# Designing a minibinder against ribosomal protein uL23

A surface that mixes greasy side chains, exposed backbone and charges asks a binder to do several kinds of chemistry at once. Hydrophobic patches need covering, while polar groups that lose their water need new partners. That is the problem posed by this site on the large ribosomal subunit protein uL23 from Nitrososphaeria.

Target sequence: MSKETTTKAAASAAEPKKEAPKKEANATAAPTISMTAEEATSLIIAPYVTEKTFNQIEKENKLAFIVAEKASKKEIIEAIQILYEAEATEVNTTRTIRGKKAFVRFKAPEGARDLATKLGLV

Starting 87-residue minibinder: GDKEIDKKVEEAYKIIERLEEKALKKAEKAKDPEKAKKKAEDYYNFDKNMAKILGRMAKSPNAPKAARAHGRRNLDLNYEELLAAAQ

Predicted structure:
Amino acid sequence: MSKETTTKAAASAAEPKKEAPKKEANATAAPTISMTAEEATSLIIAPYVTEKTFNQIEKENKLAFIVAEKASKKEIIEAIQILYEAEATEVNTTRTIRGKKAFVRFKAPEGARDLATKLGLV
Amino acid sequence: GDKEIDKKVEEAYKIIERLEEKALKKAEKAKDPEKAKKKAEDYYNFDKNMAKILGRMAKSPNAPKAARAHGRRNLDLNYEELLAAAQ
């Protein structure tokens, strides 16, 4: 089953699983700790509420956003936290003629509805 | 405050309606005019919805400060893009 009981393996080149695929370039020390509000604003263009997405708020605890084409799912989650003080658990993206659309599910029960209300969307 | 935001949303709507009118006139000459008209209407309804949402976010008293600033900034940027497109 799962073989990695508290793995401490030294994942190097030989076998799939060891420690530490992070040893190249000491990248661990470099990750951006948090995104600025200005960066977050550039990634999230606007919430996107229509009749269809409104039903998702209530039925699926999801809120849709139009996002920058370059935005990754991880960046979208971080930007949502920064701009709206909400924790997302899942993001699905799709491209449309008017840009990239992200559907964001929230951790809190009814989180999508609470946020939409707070932002004046409903 | 809110009056300035409402005015910008209203001006954005006026510009969008002018752009839509031009697109609808072009659609009358398309190979499939009804399809082209529907496409133009959907295209500009997106812009109207965007301006409305950004304006509401910018005015929302219960929104985090960053969210209100976000709404205002993107409303202003969207307005400038609309002005440029209408030139």

Nothing here is measured: every structure and outcome is a prediction.

The binder's second helix lies across the target's Ile45 to Val49 stretch and reaches its Arg98. The following loop meets target Lys118 and Leu119, and the third helix runs past target Leu83, Tyr84 and Thr41. Mutations are always in the binder, and each mutant is compared with the baseline, the best design so far.

## Y43F/F46L/S60N

The calculation disfavors Y43F/F46L/S60N. Binder Phe43 packs against target Ile97 and Arg98 but lacks the old backbone hydrogen bond to Arg98, while Leu46 keeps its predecessor's partners. In the binder's loop, Asn60 lets go of target Leu119 and Asn62 of target Lys118, so a looser fit may contribute.

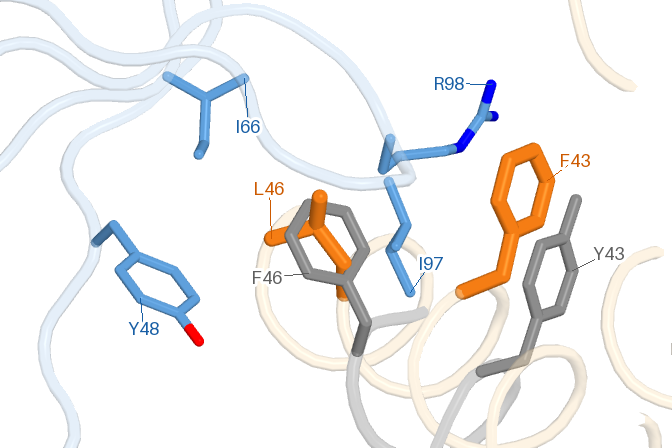
F46L and Y43F near target Tyr48, Ile66, Ile97 and Arg98, with old side chains gray, new ones orange and target residues blue. Only one of the repeated predictions is pictured each time, with dashes for its possible hydrogen bonds; the text follows the consensus of the predictions, so the two can differ.

## M50Q/N74Q

M50Q/N74Q is favored by the calculation and becomes the baseline. Binder Met50 rested on target Ile45, Ala46 and Ile66, whereas Gln50 only grazes the surface. Binder Gln74 trades hydrogen bonds to the target's Ile44 and Ile45 backbone for packing on Ile45. These contacts do not explain the gain.

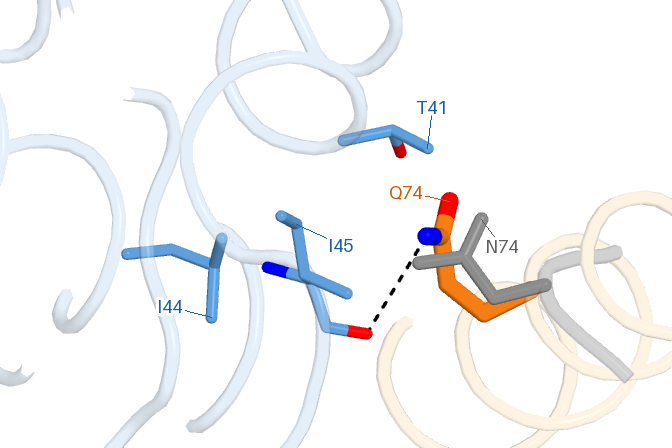
N74Q beside target Thr41, Ile44 and Ile45.

## F46M/A66E

F46M/A66E is strongly disfavored. Binder Met46 misses target Ile66, which the phenyl ring reached, and binder Tyr43 loses its hydrogen bond to target Arg98. Binder Glu66 only brushes target Ile82 and Leu83, replacing alanine's packing with a charge that probably suits these greasy neighbors poorly.

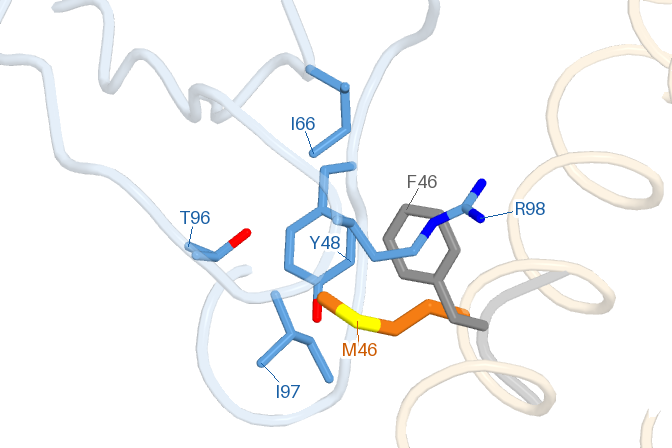
F46M with target Tyr48, Ile66 and Arg98.

## F46L/N49D/M57F

The calculation comes down heavily against F46L/N49D/M57F, finding no reliable binding pose. In the baseline, binder Asn49 hydrogen-bonds to the target's Val49 backbone, and aspartate lacks its side-chain donor. Rigid phenylalanine may also fit badly where binder Met57 lies against target Pro47, Tyr84 and Leu119.

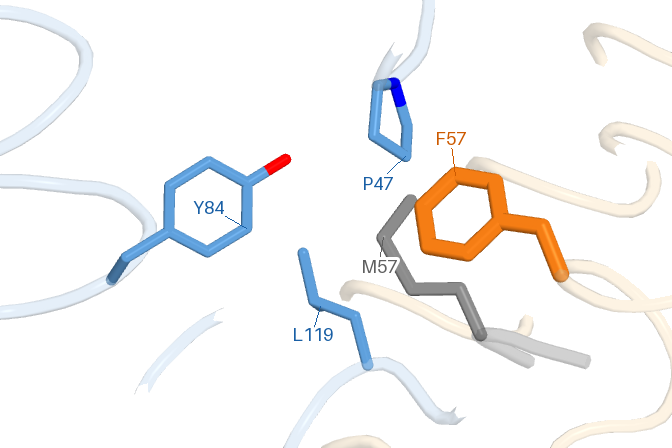
M57F among target Pro47, Tyr84 and Leu119.

## Q50A/A66T/Q74E

Q50A/A66T/Q74E is disfavored by a wide margin. Binder Thr66 adds a hydrogen bond to the target's Leu83 backbone, and Glu74 adds packing on target Thr41. However, binder Ala50 makes no lasting contact and neighboring Asn49 loses its bond to target Val49, suggesting a weaker hold by the second helix.

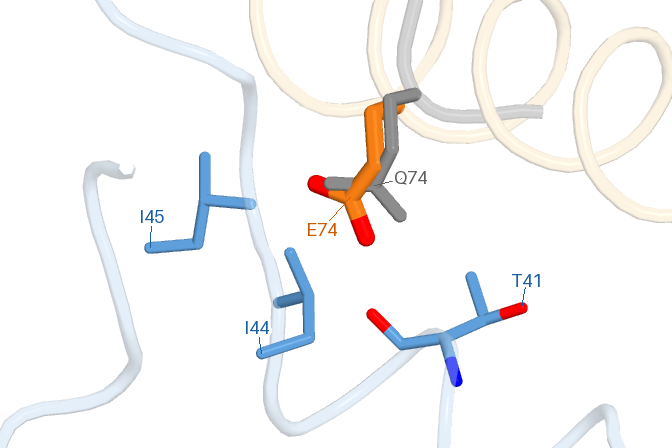
Q74E next to target Thr41, Ile44 and Ile45.

## D47W/M57R

With D47W/M57R, the mutant is strongly disfavored and cannot be placed with confidence. Tryptophan cannot form binder Asp47's salt bridge to target Arg98, and arginine brings a charge to the hydrophobic seat of binder Met57. Either could be costly.

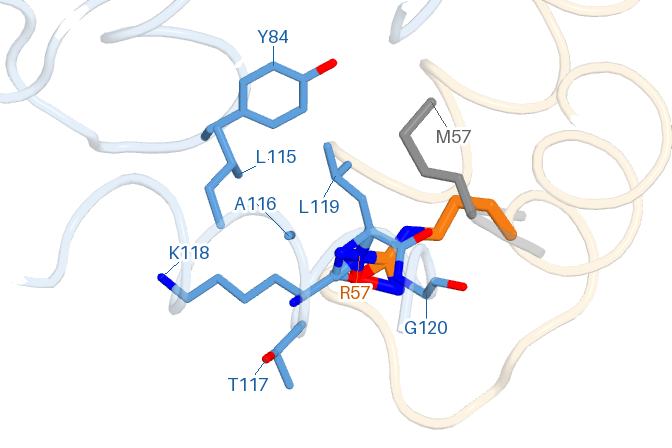
M57R near target Tyr84, Lys118 and Leu119.

## R56S/A67Y

The calculation strongly disfavors R56S/A67Y, leaving its pose uncertain. Serine is probably too short to copy binder Arg56's contact with target Gly120. Binder Ala67 sits against target Tyr84, close enough for a backbone hydrogen bond with target Leu83, so a tyrosine may simply not fit.

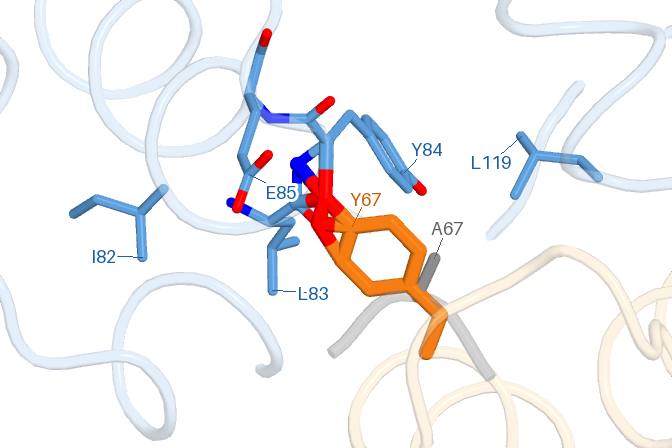
A67Y beside target Leu83, Tyr84 and Glu85.

## F46E/L54A/R56K

F46E/L54A/R56K is also heavily disfavored, with no trustworthy pose. Binder Glu46 could in principle pair with target Arg98, but it gives up the ring that covers target Tyr48 and Ile66. Binder Ala54 offers less to target Ala46 than leucine did, while Lys56 preserves its position's charge.

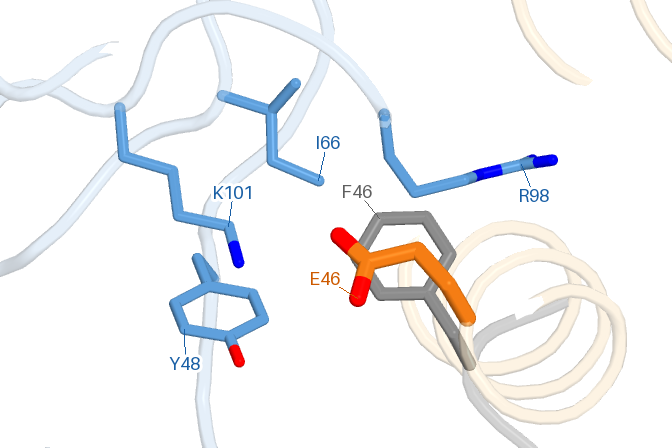
F46E with target Tyr48, Ile66, Arg98 and Lys101.

## Y43H/F46M/P64E

Y43H/F46M/P64E is sharply disfavored. Binder His43 still hydrogen-bonds to target Arg98, but Met46 again misses target Ile66. Binder Glu64 gains a salt bridge to target Lys118 while approaching the like charge of target Glu85. The loop appears to shift, since binder Ala63 loses target Lys118 and Leu119, and binder Ala66 loses target Leu83.

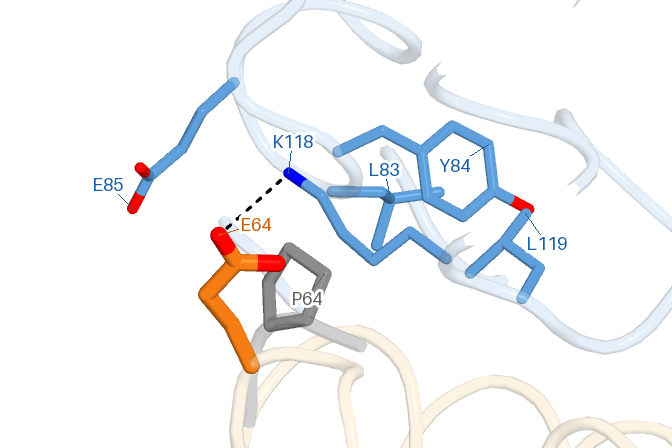
P64E near target Tyr84, Glu85 and Lys118.

## R56K/A69L/H70Q

The calculation favors R56K/A69L/H70Q, making it the new baseline. Binder Gln70 retains histidine's hydrogen bonds to target Tyr84 and the Ile44 backbone, and binder Gln50 gains one to the target's Pro47 backbone, although Ala67 loses its bond to target Leu83. Binder Lys56 still touches target Gly120, and Leu69, with no stable target contact, may help through its good helix-forming character. No mutation can be credited alone.

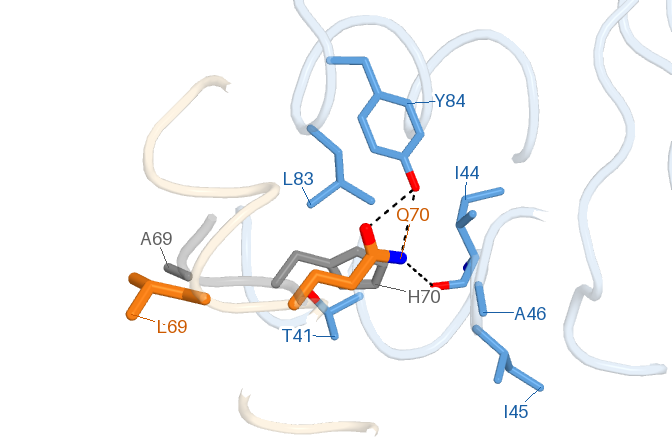
H70Q and A69L near target Thr41, Ile44, Leu83 and Tyr84.

## Y13K/P64S/Q74R

Y13K/P64S/Q74R is disfavored. Binder Ser64 and Arg74 add hydrogen bonds to the target backbone at Leu83 and Thr41, respectively, but proline's packing on target Tyr84, Glu85 and Lys118 disappears. Its stiffening of the loop may be missed too. Binder position 13 has no regular target contact either way.

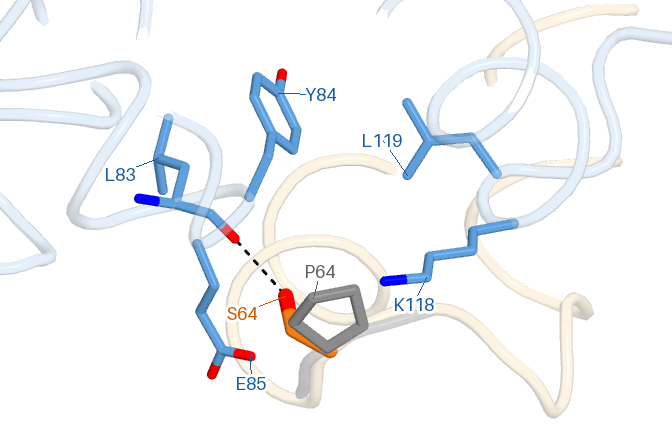
P64S beside target Leu83, Tyr84, Glu85 and Lys118.

## I53F/K56I/A67V

The calculation strongly disfavors I53F/K56I/A67V and settles on no dependable pose. Binder Ile53 fits against target Pro47, Tyr48 and Val49, and binder Ala67 against target Tyr84, so enlarging both may cause crowding. Binder Ile56 also removes a flexible, charged side chain near target Gly120.

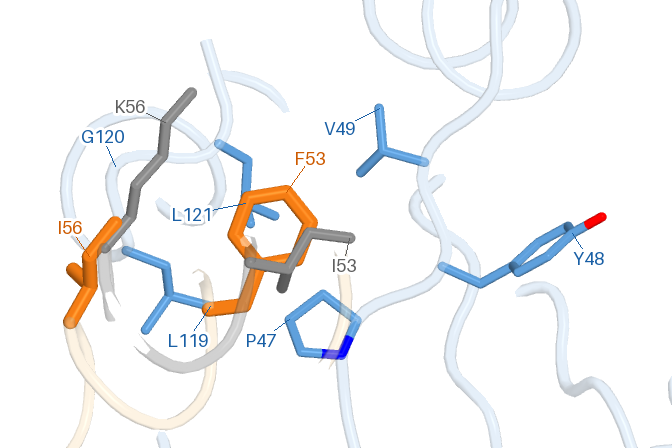
I53F and K56I with target Pro47, Tyr48, Val49 and Gly120.

## D47W/M57Y

D47W/M57Y is disfavored by a large margin, and its placement is unresolved. The salt bridge to target Arg98 is again sacrificed, while a stiff ring replaces binder Met57 against target Pro47 and Leu119. Because D47W recurs, this says little about tyrosine alone.

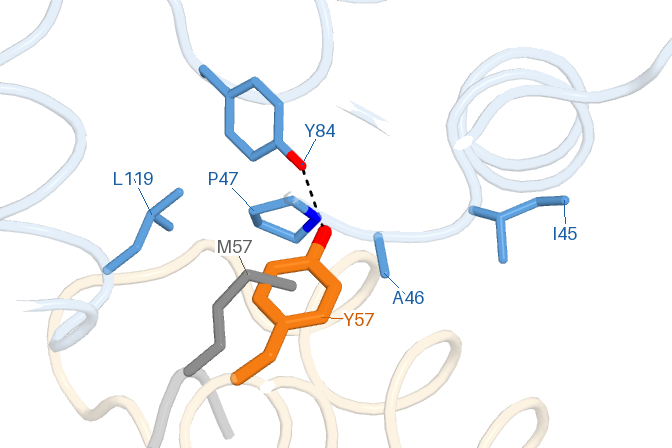
M57Y near target Pro47, Tyr84 and Leu119.

## I53P/P64D

I53P/P64D is heavily disfavored and yields no convincing pose. Proline at binder position 53 removes a backbone donor and probably distorts the helix over target Pro47 to Val49. Binder Asp64 puts a negative charge where proline touched target Glu85.

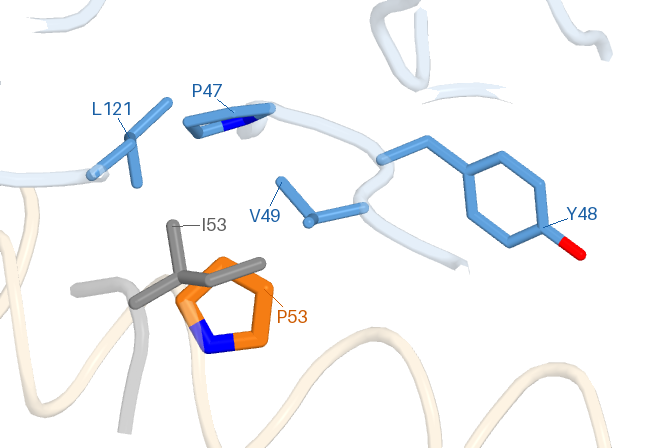
I53P with target Pro47, Tyr48, Val49 and Leu121.

## L54K/M57L/Q70T

The calculation weighs strongly against L54K/M57L/Q70T, again without a reliable pose. Binder Lys54 brings charge to a nonpolar contact with target Ala46, and branched Leu57 may not follow methionine's path to target Leu119. Binder Thr70 probably cannot reach glutamine's partners, target Ile44 and Tyr84.

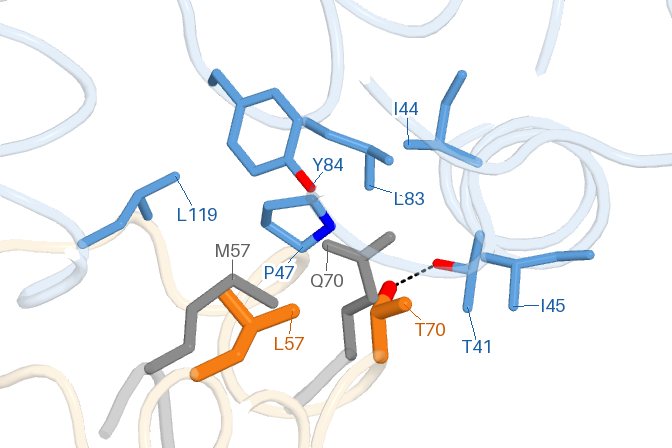
Q70T and M57L among target Ile44, Pro47, Tyr84 and Leu119.

## F46Q/D47N/K56R

F46Q/D47N/K56R is disfavored. Binder Arg56 gains hydrogen bonds to the target backbone at Gly120 and Val122, but the other end of the helix seems to pay more. There, binder Gln46 loses target Ile66, neutral Asn47 scarcely meets target Arg98, and binder Tyr43 drops its hydrogen bond to that arginine.

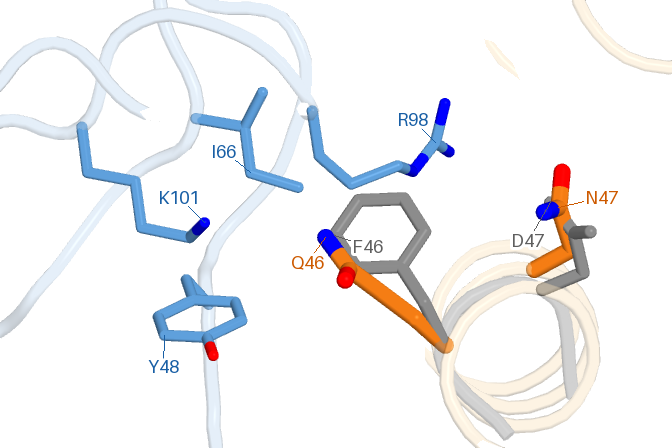
F46Q and D47N near target Tyr48, Ile66 and Arg98.

## Q70S/L83K

Q70S/L83K is favored by the calculation and is carried forward. Binder Ser70 gives up glutamine's hydrogen bonds and packs against target Thr41 and Leu83. Binder Gln50 loses its bond to target Pro47, but Ala67 regains its backbone bond to target Leu83 and Ile53 reaches target Leu121. The smaller serine may let the helices settle closer, though binder Lys83, with no persistent target contact, could help indirectly.

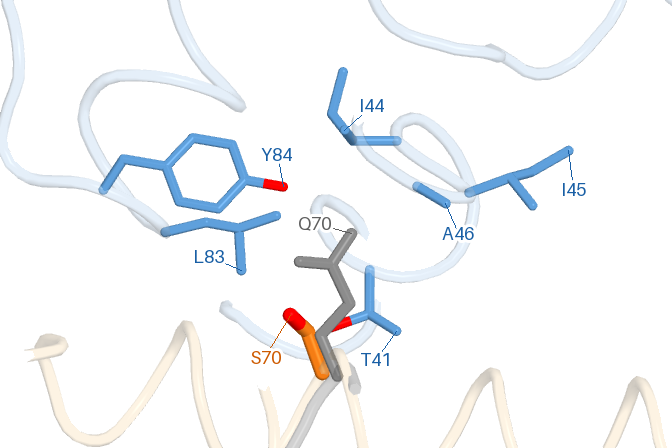
Q70S beside target Thr41, Ile44, Leu83 and Tyr84.

## The resulting design

The best design overall carries M50Q/R56K/A69L/H70S/N74Q/L83K. The calculation strongly favors it over the start and predicts its interface with confidence.

Final sequence: GDKEIDKKVEEAYKIIERLEEKALKKAEKAKDPEKAKKKAEDYYNFDKNQAKILGKMAKSPNAPKAARLSGRRQLDLNYEELKAAAQ

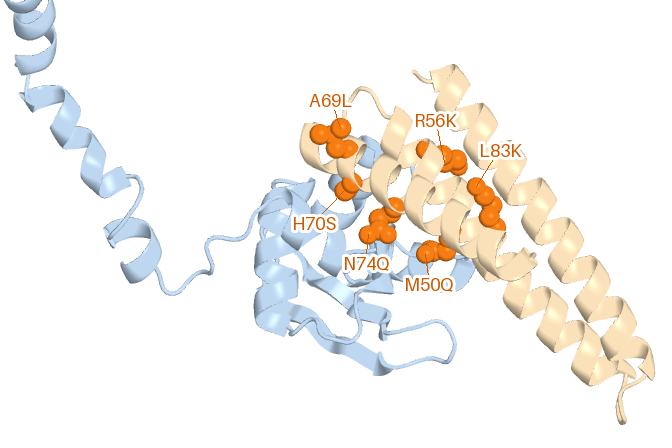
The final complex, with the target pale blue, the binder pale orange and side chains that differ from the start as orange spheres.

## What this target wants

Since mutations always come in groups, preferences at single positions are inferences. On the binder's second helix, the predictions favor aromatic Phe46 over target Tyr48 and Ile66, with Tyr43 and acidic Asp47 engaging target Arg98. They also favor a hydrogen-bond donor, Asn49, facing the target's Val49 backbone. Binder Ile53, Leu54 and flexible Met57 supply aliphatic cover for target Ala46 to Val49 and Leu119.

Further along, the preference is for compact residues. Binder Ser60 and Ala63 hydrogen-bond to target Lys118, while Pro64, Ala66 and Ala67 fit closely around target Leu83 to Glu85. Favored designs have glutamine at binder positions 50 and 74, lysine or arginine at 56, and glutamine or serine at 70.

The predictions argue against charges on the nonpolar contacts, bulk at binder position 67, rings at 57, proline within the second helix and acids beside target Glu85. Extra hydrogen bonds are no guarantee of progress, and the favored mutants all preserve the contacts around target Arg98 and the hydrophobic trio of binder Ile53, Leu54 and Met57.